# Designing a minibinder along a strand of CcmA

A glutamate sits in a loop just past a largely hydrophobic strand of CcmA, a cell shape determination protein from Pseudomonadota. That strand and its neighbors are the site for an 82-residue minibinder. All structures and binding outcomes here are computed predictions, not measurements.

Target sequence: MGEFATVIGPEAVFTGAFQGKDNYVVHGRVEGRCDLDGTLFLGERGRWEGDITAANVVIAGEVRGDVTAREKLELAASARIRGNIKSPVIAMAEGAALDGKVDMAQAPQLTRFSEKREPQGNSD

Starting binder: SLNRFEKIIKELEEKLKKGEKKLRIRLVFKGEKGESELIFLINPKSFKEKYSSAEAYMEKAASILSPEVLANIIDISIEELN

A model of the two together, with the target as the first chain:
């Protein structure tokens, strides 16, 4: 954790976006996207639907969406991800599950516009 | 394909038979602007409860790599921790 963190408790349900330089600890449910210059920690009870982009990402809960960490992605044994992951450094504990692929890192092209700018363009 | 993993599968098999130390498989691949690494952490004590063989494990591990990552693997190594 950094110096400062926003905590979403286990019974909370949030729909929206997280952005900025702060760190977030999520134990509840989120439907939305994340674009942080800091760290996102998703606890074992955390459930995230949507894409995550941050400098560092630690997953112990469930994600349905793509995860991009610009520096490091850590998957705890309890982590469950349905989507693709991308990071210069990925550490995956025994037990973690990924229903998706590890993609090529693109750190210099990582911007806040890398999220779903056109999320339904391919659905048709 | 899995053929390039044959050496690491044999090494993993040998180290799992010892069953003494935690293991780290480090896979390095070339991206557009530099090298990336993927680290798999393995505990021999719990491995047999989750996977039938070193080959079965490596098949699952390889299955999560995109074709582009597979084509750009630079190094695969395994080491014993502490």
């Amino acid at each position: 954790m950094g110096e400062f963190a926003t905590v979403i408790g286990p019974e909370a349900v949030f729909t929206g976006a997280f952005q900025g330089k702060d760190n977030y600890v999520v134990h509840g449910r989120v439907e939305g996207r994340c674009d942080l210059d800091g760290t996102l920690f998703l606890g074992e009870r955390g459930r995230w639907e949507g894409d995550i982009t941050a400098a560092n990402v630690v997953i112990a809960g469930e994600v349905r969406g793509d995860v991009t960490a610009r520096e490091k992605l850590e998957l705890a044994a309890s982590a469950r991800i349905r989507g693709n992951i991308k990071s210069p450094v990925i550490a995956m504990a025994e037990g973690a599950a990924l229903d998706g692929k590890v993609d090529m890192a693109q750190a210099p092209q990582l911007t806040r516009f890398s999220e779903k700018r056109e999320p339904q363009g391919n659905s048709d | 394909s899995l053929n390039r993993f044959e050496k690491i599968i044999k090494e993993l098999e040998e180290k799992l038979k010892k069953g003494e130390k935690k293991l780290r498989i480090r896979l390095v691949f070339k991206g557009e602007k530099g090298e990336s690494e993927l680290i798999f952490l393995i505990n021999p004590k719990s491995f047999k409860e989750k996977y039938s063989s070193a080959e079965a494990y490596m098949e699952k591990a390889a299955s999560i790599l995109s074709p582009e990552v597979l084509a750009n693997i630079i190094d695969i190594s395994i080491e014993e921790l502490n």

In the starting model, a binder strand spanning roughly S36 to L41 pairs with the target backbone from P88 to that glutamate, E94. Binder helices and loops meet target M92, L98, V102 and M104. Each variant adds binder mutations to the parent, the best design so far, and is compared with it.

1. Is the L41D variant worth synthesizing for tighter binding? Result: No, it is predicted to bind worse. Binder L41 hydrogen-bonds through its backbone to target M92 and E94 and rests against A93. Aspartate only grazes M92 and E94, although binder L38 picks up target M92. A short, charged side chain probably suits this nonpolar spot poorly. The parent stays.

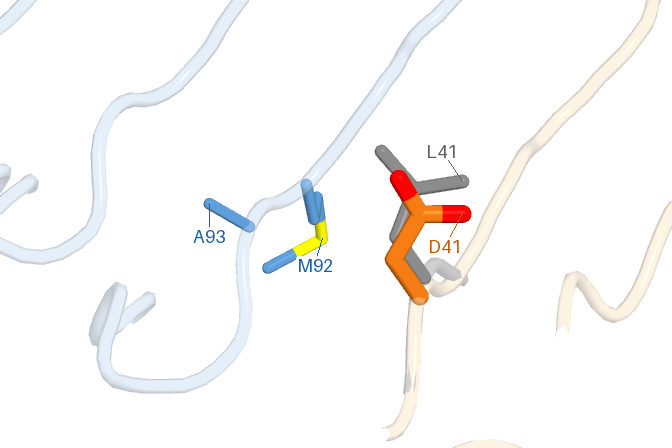
L41D near target M92 and A93, with the old side chain gray, the new one orange and target residues blue. Only one of the repeated predictions is pictured each time, with dashes for its possible hydrogen bonds; the text follows the consensus of the predictions, so the two can differ.

2. Is the interaction likely to be reinforced by L38R? Result: No, it is likely to be badly undermined. Binder L38 lies against target I90, and with arginine the complex cannot be modeled reliably. The likely cost is putting a charge against a hydrophobic side chain. The mutation is dropped.

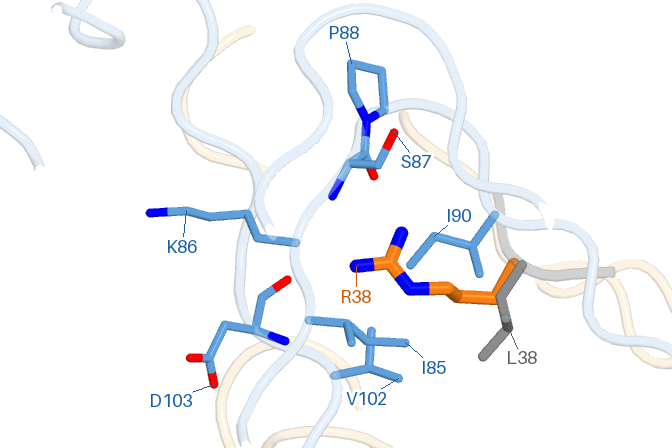
L38R laid onto the parent's pose, near target P88, I90 and V102.

3. Would Y51W/L65F hurt the binder's grip? Result: Yes, it is expected to weaken binding. In the parent, Y51 brushes target E94 and L65 leans on target V102. Both replacements are bulkier and may crowd the interface, but the variant's placement is too uncertain to blame either. Neither is kept.

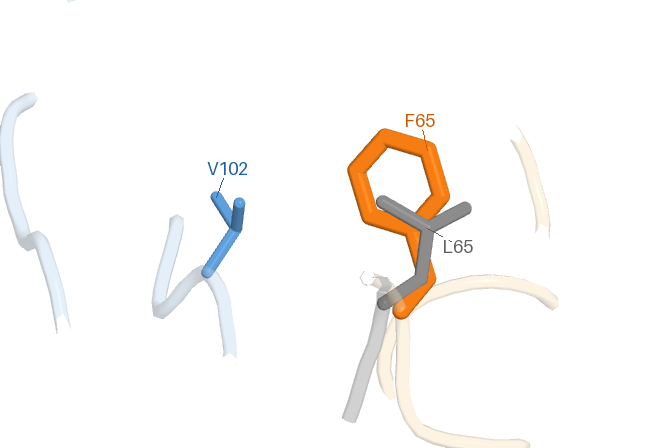
L65F beside target V102.

4. Is binding preserved, improved or reduced following I39A/E68Y? Result: Reduced, by prediction. Binder I39 pairs with the backbone of target I90 and M92 and covers A91, while binder E68 touches target M104. Alanine would cover less of the strand, but with two mutations and no dependable pose, the cause stays open. The parent stands.

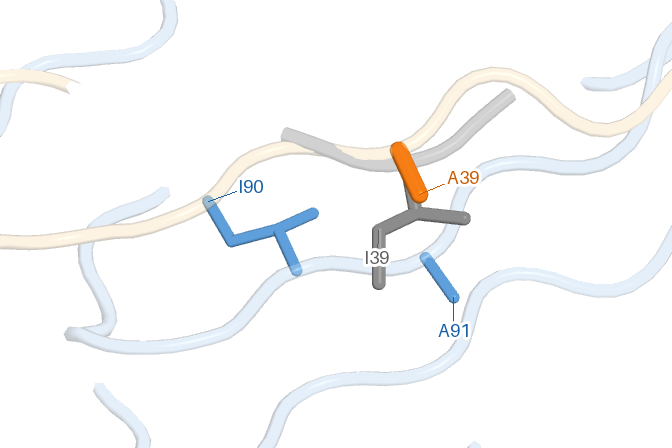
I39A near target I90 and A91.

5. Is it true that E32R/F40V would leave binding unaffected? Result: No, predicted binding drops sharply. Binder E32 skims target A105, Q106 and Q109, and binder F40 sits against target M92. The variant finds no convincing pose. Either the charge reversal or the much smaller valine could be responsible, and both are discarded.

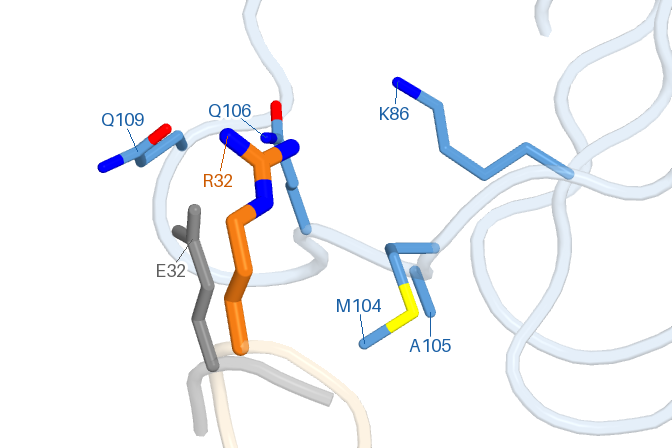
E32R laid onto the parent's pose, near target A105, Q106 and Q109.

6. Is K50R/I64F worth making for tighter binding? Result: Yes, the predicted gain is large. Where binder K50 simply lay against target E94, arginine forms a salt bridge with it and reaches G95. Binder F64 keeps isoleucine's contacts with target M92, L98 and V102, including the backbone bond to V102, and its ring may fill that hydrophobic patch better. The pose also shifts: binder K33 and E35 gain backbone bonds to target Q106 and A107, and binder S36 meets target M104 as binder E68 and V69 leave it. The two mutations cannot be credited separately, and together they make the new parent.

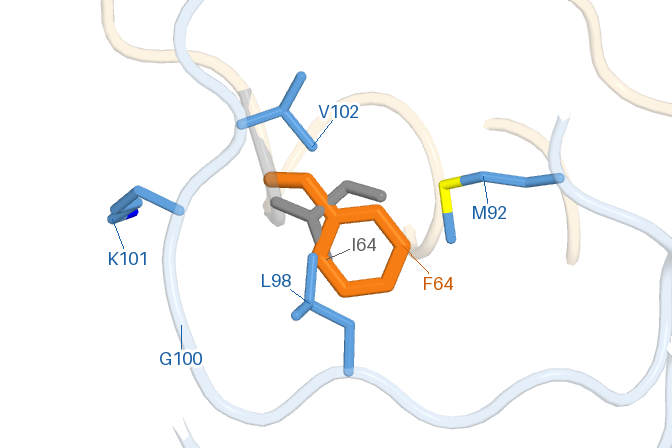
I64F among target M92, L98 and V102.

7. Should L41D/F64S reinforce the interaction? Result: No, it is predicted to undermine it severely. Binder L41 on target A93 and binder F64 on target M92, L98 and V102 both give way to small polar residues, and no reliable pose remains. L41D was already unfavorable alone, and serine plausibly adds to the loss by leaving the patch uncovered. The parent is unchanged.

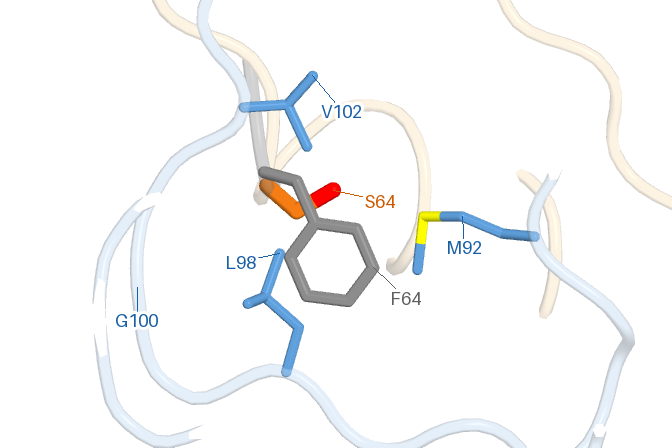
F64S laid onto the parent's pose, near target M92, L98 and V102.

8. Would E35K/N72Q loosen the binder's hold? Result: No, it is expected to improve it. Binder position 35 loses its backbone bond to target A107, and Q72 just brushes target Q106, where N72 had no lasting contact. Binder F47 also eases off target E94. These contacts do not explain the gain. The variant becomes the parent.

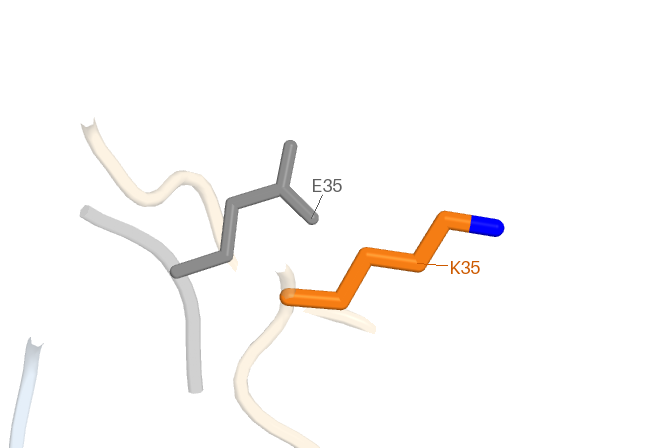
E35K, with no target residue near enough to be drawn.

9. Does N3E/E37Q preserve, improve or reduce binding? Result: Predicted binding is preserved. Binder position 3 has no lasting contact with the target in either form. Binder position 37 bonds to target P88 and I90 through its backbone, which glutamine does just as glutamate did. With no gain, the parent stays.

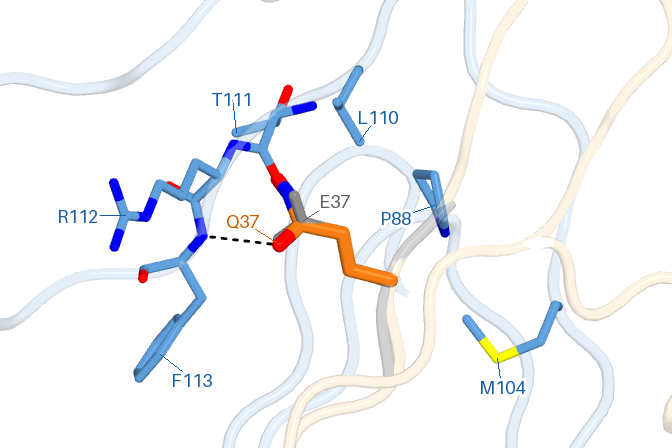
E37Q, with the parent laid onto the new pose, near target P88, M104 and R112.

10. Would binding be unaffected by K30A/Y57I? Result: No, it is predicted to fall steeply. Binder K30 barely reaches target Q106, while binder Y57 lies against target E94, and neither replacement keeps its contact. Binder S46 loses its hydrogen bond to target E94 too, although binder V69 regains target M104. Weaker support around the glutamate is a plausible cause. The pair is rejected.

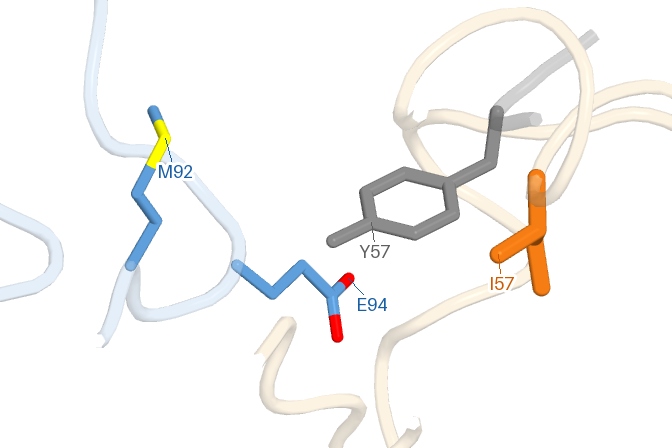
Y57I near target M92 and E94.

11. Does F47L/R50F merit synthesis as a tighter binder? Result: No, it probably binds far worse. In this parent's model, binder F47 grazes target E94, and binder R50 rests on target G95, near the like charge of target R80. Neither new residue holds a target contact, and binder N43, S46 and Y51 all let go of target E94. New contacts form, from binder G34 to target Q106, L41 to target M92 and S53 to target E94, but apparently cannot compensate. The parent remains.

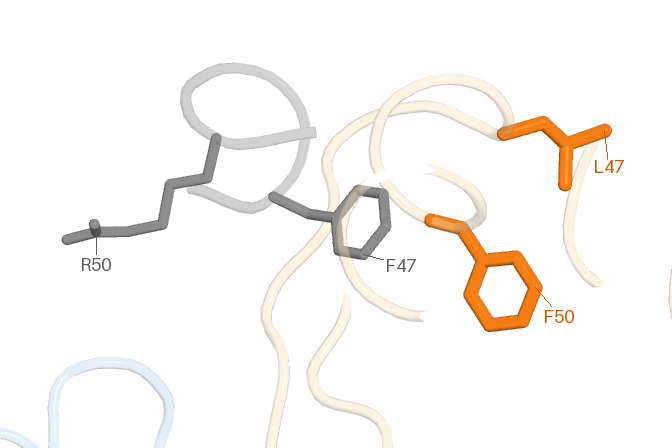
F47L/R50F, with the parent laid onto the new pose and no target residue near enough to be drawn.

12. Is F40L likely to strengthen the interaction? Result: Yes, the modeled interaction is reinforced. Leucine only grazes target M92, which phenylalanine pressed against. Elsewhere, binder K33 settles onto target Q106 and binder V69 onto target M104. Leucine may let the binder seat better, though its own contact does not account for the gain. F40L joins the parent.

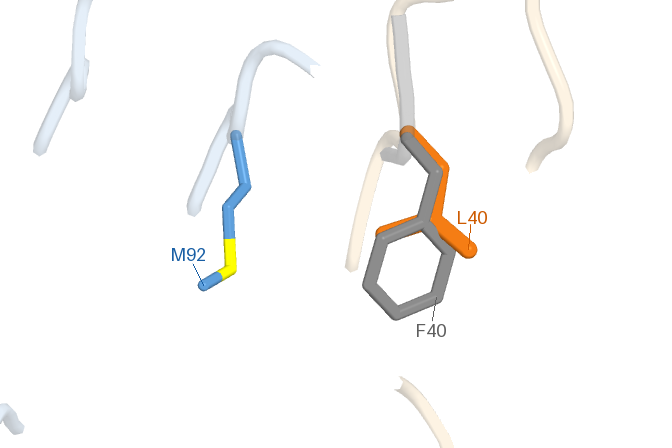
F40L beside target M92, with the parent laid onto the new pose.

13. Would S77T hurt the binder's grip? Result: No, predicted binding holds steady. Position 77 lies on the binder's third strand, and neither serine nor threonine stays in touch with the target. The extra methyl group seems to matter little and is not adopted.

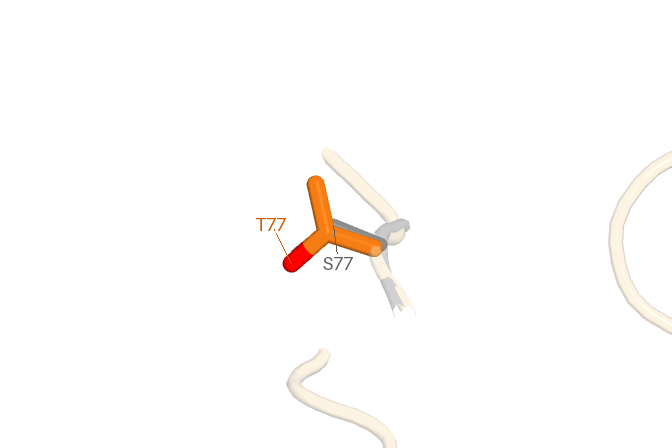
S77T, with no target residue near enough to be drawn.

14. Is binding preserved, improved or reduced after K33E/L70K? Result: Preserved, in the model. Glutamate at binder loop position 33 keeps lysine's backbone hydrogen bond and packing with target Q106, neither of which requires a positive charge. Binder position 70, on a helix, has no stable target contact before or after. The parent is retained.

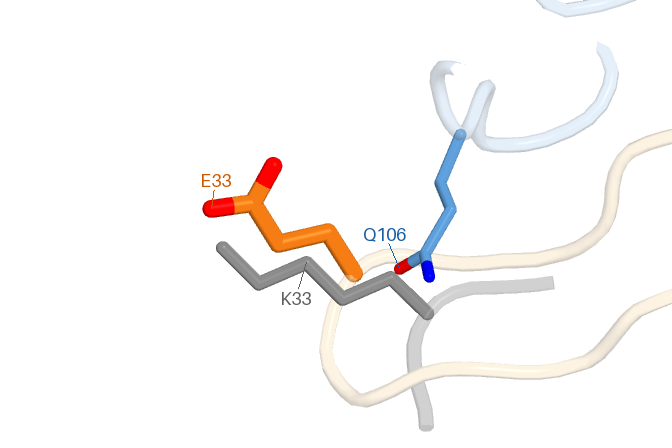
K33E beside target Q106.

15. Is it true that K33E/Y51F would leave binding as it is? Result: Yes, predicted binding is essentially unaffected. Binder E33 keeps the backbone bond to target Q106 but loses the packing. Binder F51 brushes target E94 as tyrosine did, so the hydroxyl looks dispensable. Binder K35 and R50 gain contact with target L110 and E94, respectively, without net benefit. Neither mutation is carried forward.

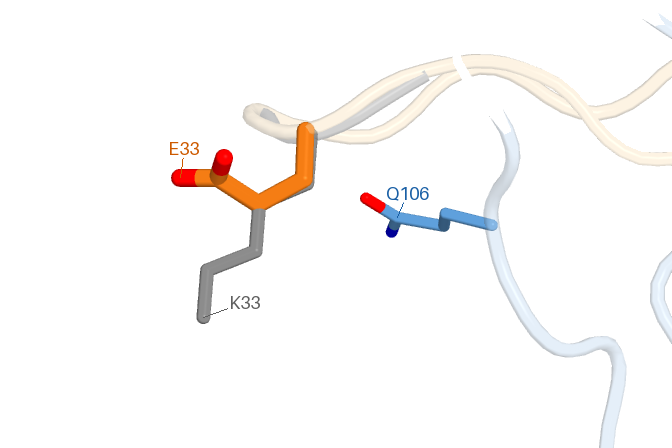
K33E near target Q106.

16. Is F29Y/L38K worth synthesizing for a tighter complex? Result: No, it is expected to bind much worse. In the parent, F29 touches target M104 and L38 contacts both target I90 and M104. The variant cannot be placed with confidence. Lysine echoes the earlier arginine, suggesting that position 38 tolerates positive charge poorly, though tyrosine's hydroxyl may contribute. Both are dropped.

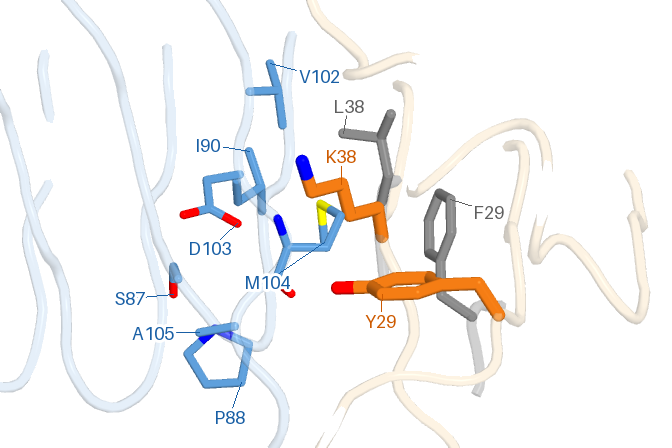
F29Y/L38K laid onto the parent's pose, near target P88, I90 and M104.

17. Is G31L/L41F likely to reinforce the interface? Result: No, it is likely to undermine it. Binder L31 reaches target M104, A105 and Q106, where glycine only skimmed Q106. Binder F41 keeps its backbone bonds but moves from target A93 to A91. Binder L40 gains on target M92, while binder K33 and Y57 lose their packing on target Q106 and E94. The added bulk may displace useful contacts, and the parent stays.

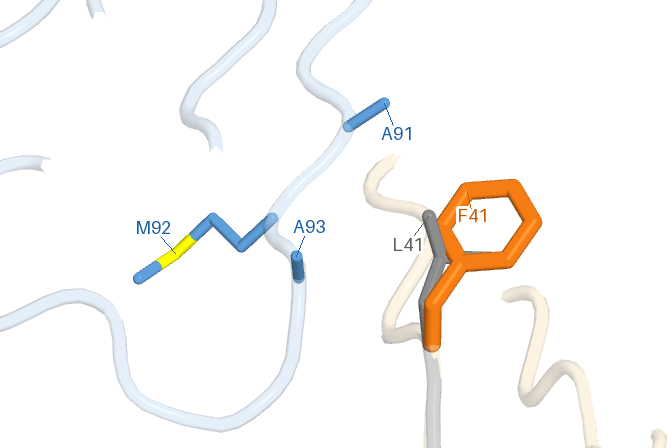
L41F near target A91, M92 and A93, with the parent laid onto the new pose.

18. Would K30A/N43D weaken the binder's hold? Result: No, binding is expected to hold steady. Binder D43 keeps asparagine's backbone bond to target E94 despite the like charge. Binder A30 merely grazes target Q106, where lysine had no lasting contact. Tolerance of K30A here points to Y57I as the likelier cause of the loss in variant 10. The parent is kept.

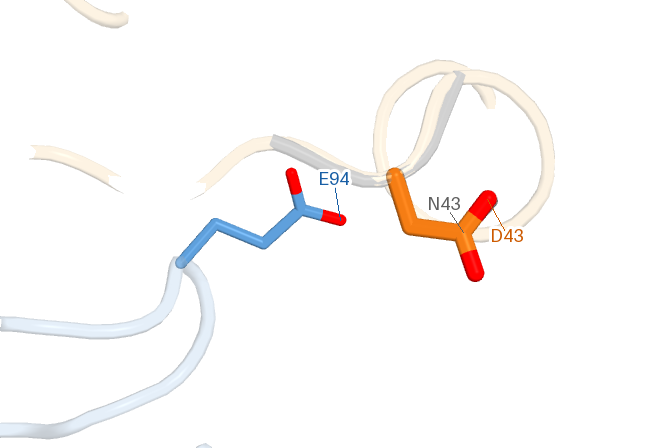
N43D beside target E94, with the parent laid onto the new pose.

19. Does K33E alone preserve, improve or reduce binding? Result: It is predicted to preserve it. The backbone bond and packing between binder position 33 and target Q106 both survive. The charge here seems unimportant, which suggests that L70K and Y51F were also close to neutral. The parent stays.

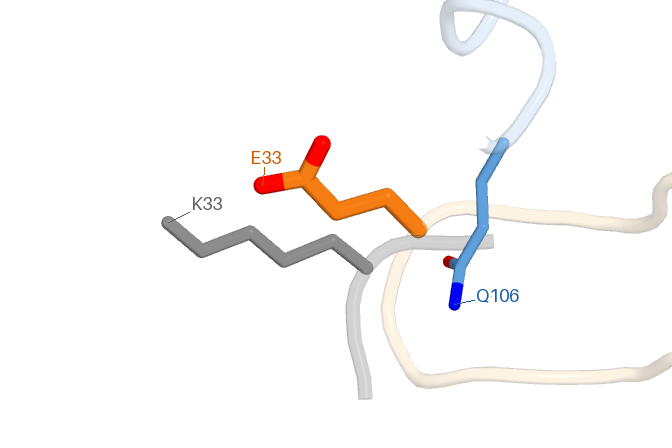
K33E next to target Q106.

The best design is variant 12, carrying E35K/F40L/K50R/I64F/N72Q. It is predicted to bind far better than the start, with a confidently modeled interface.

Final binder: SLNRFEKIIKELEEKLKKGEKKLRIRLVFKGEKGKSELILLINPKSFKERYSSAEAYMEKAASFLSPEVLAQIIDISIEELN

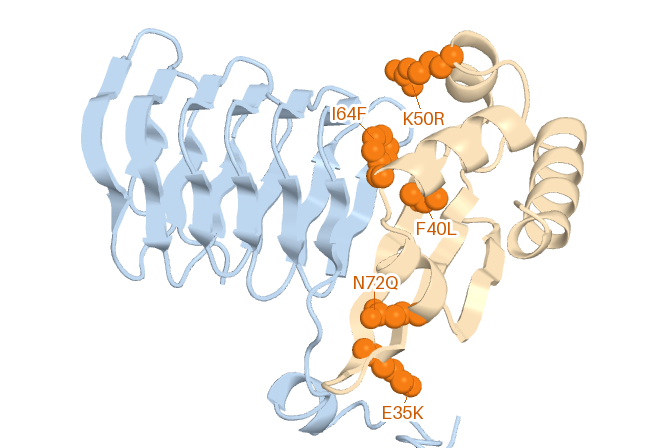
The final complex, with the target pale blue, the binder pale orange and side chains that differ from the start as orange spheres.

What does CcmA want from a binder? The predictions favor a strand whose positions 37, 39 and 41 pair with the backbone of target P88, I90, M92 and E94. Its side chains are best kept nonpolar at 38, 39 and 41: leucine against target I90 and M104, isoleucine over A91 and leucine on A93. At binder position 40, leucine is preferred to phenylalanine.

Beside that strand, the favored design sets F64 against target M92, L98 and V102, with binder L65 on V102 and binder F29 and V69 on M104. Binder N43, S46, R50 and Y57 surround target E94, supplying hydrogen bonds, a salt bridge in the final model and aromatic packing. F64 and R50 arrived together, so their individual value is uncertain. Binder positions 33, 37 and 43, which bond through their backbones, accept changes of charge.

The predictions disfavor positive charge at binder position 38 and aspartate at 41. On the weaker evidence of paired mutations, they also argue against shrinking 39 or 64, adding bulk at 31, 41, 51 or 65, and replacing R50 or Y57 in ways that loosen the hold on target E94.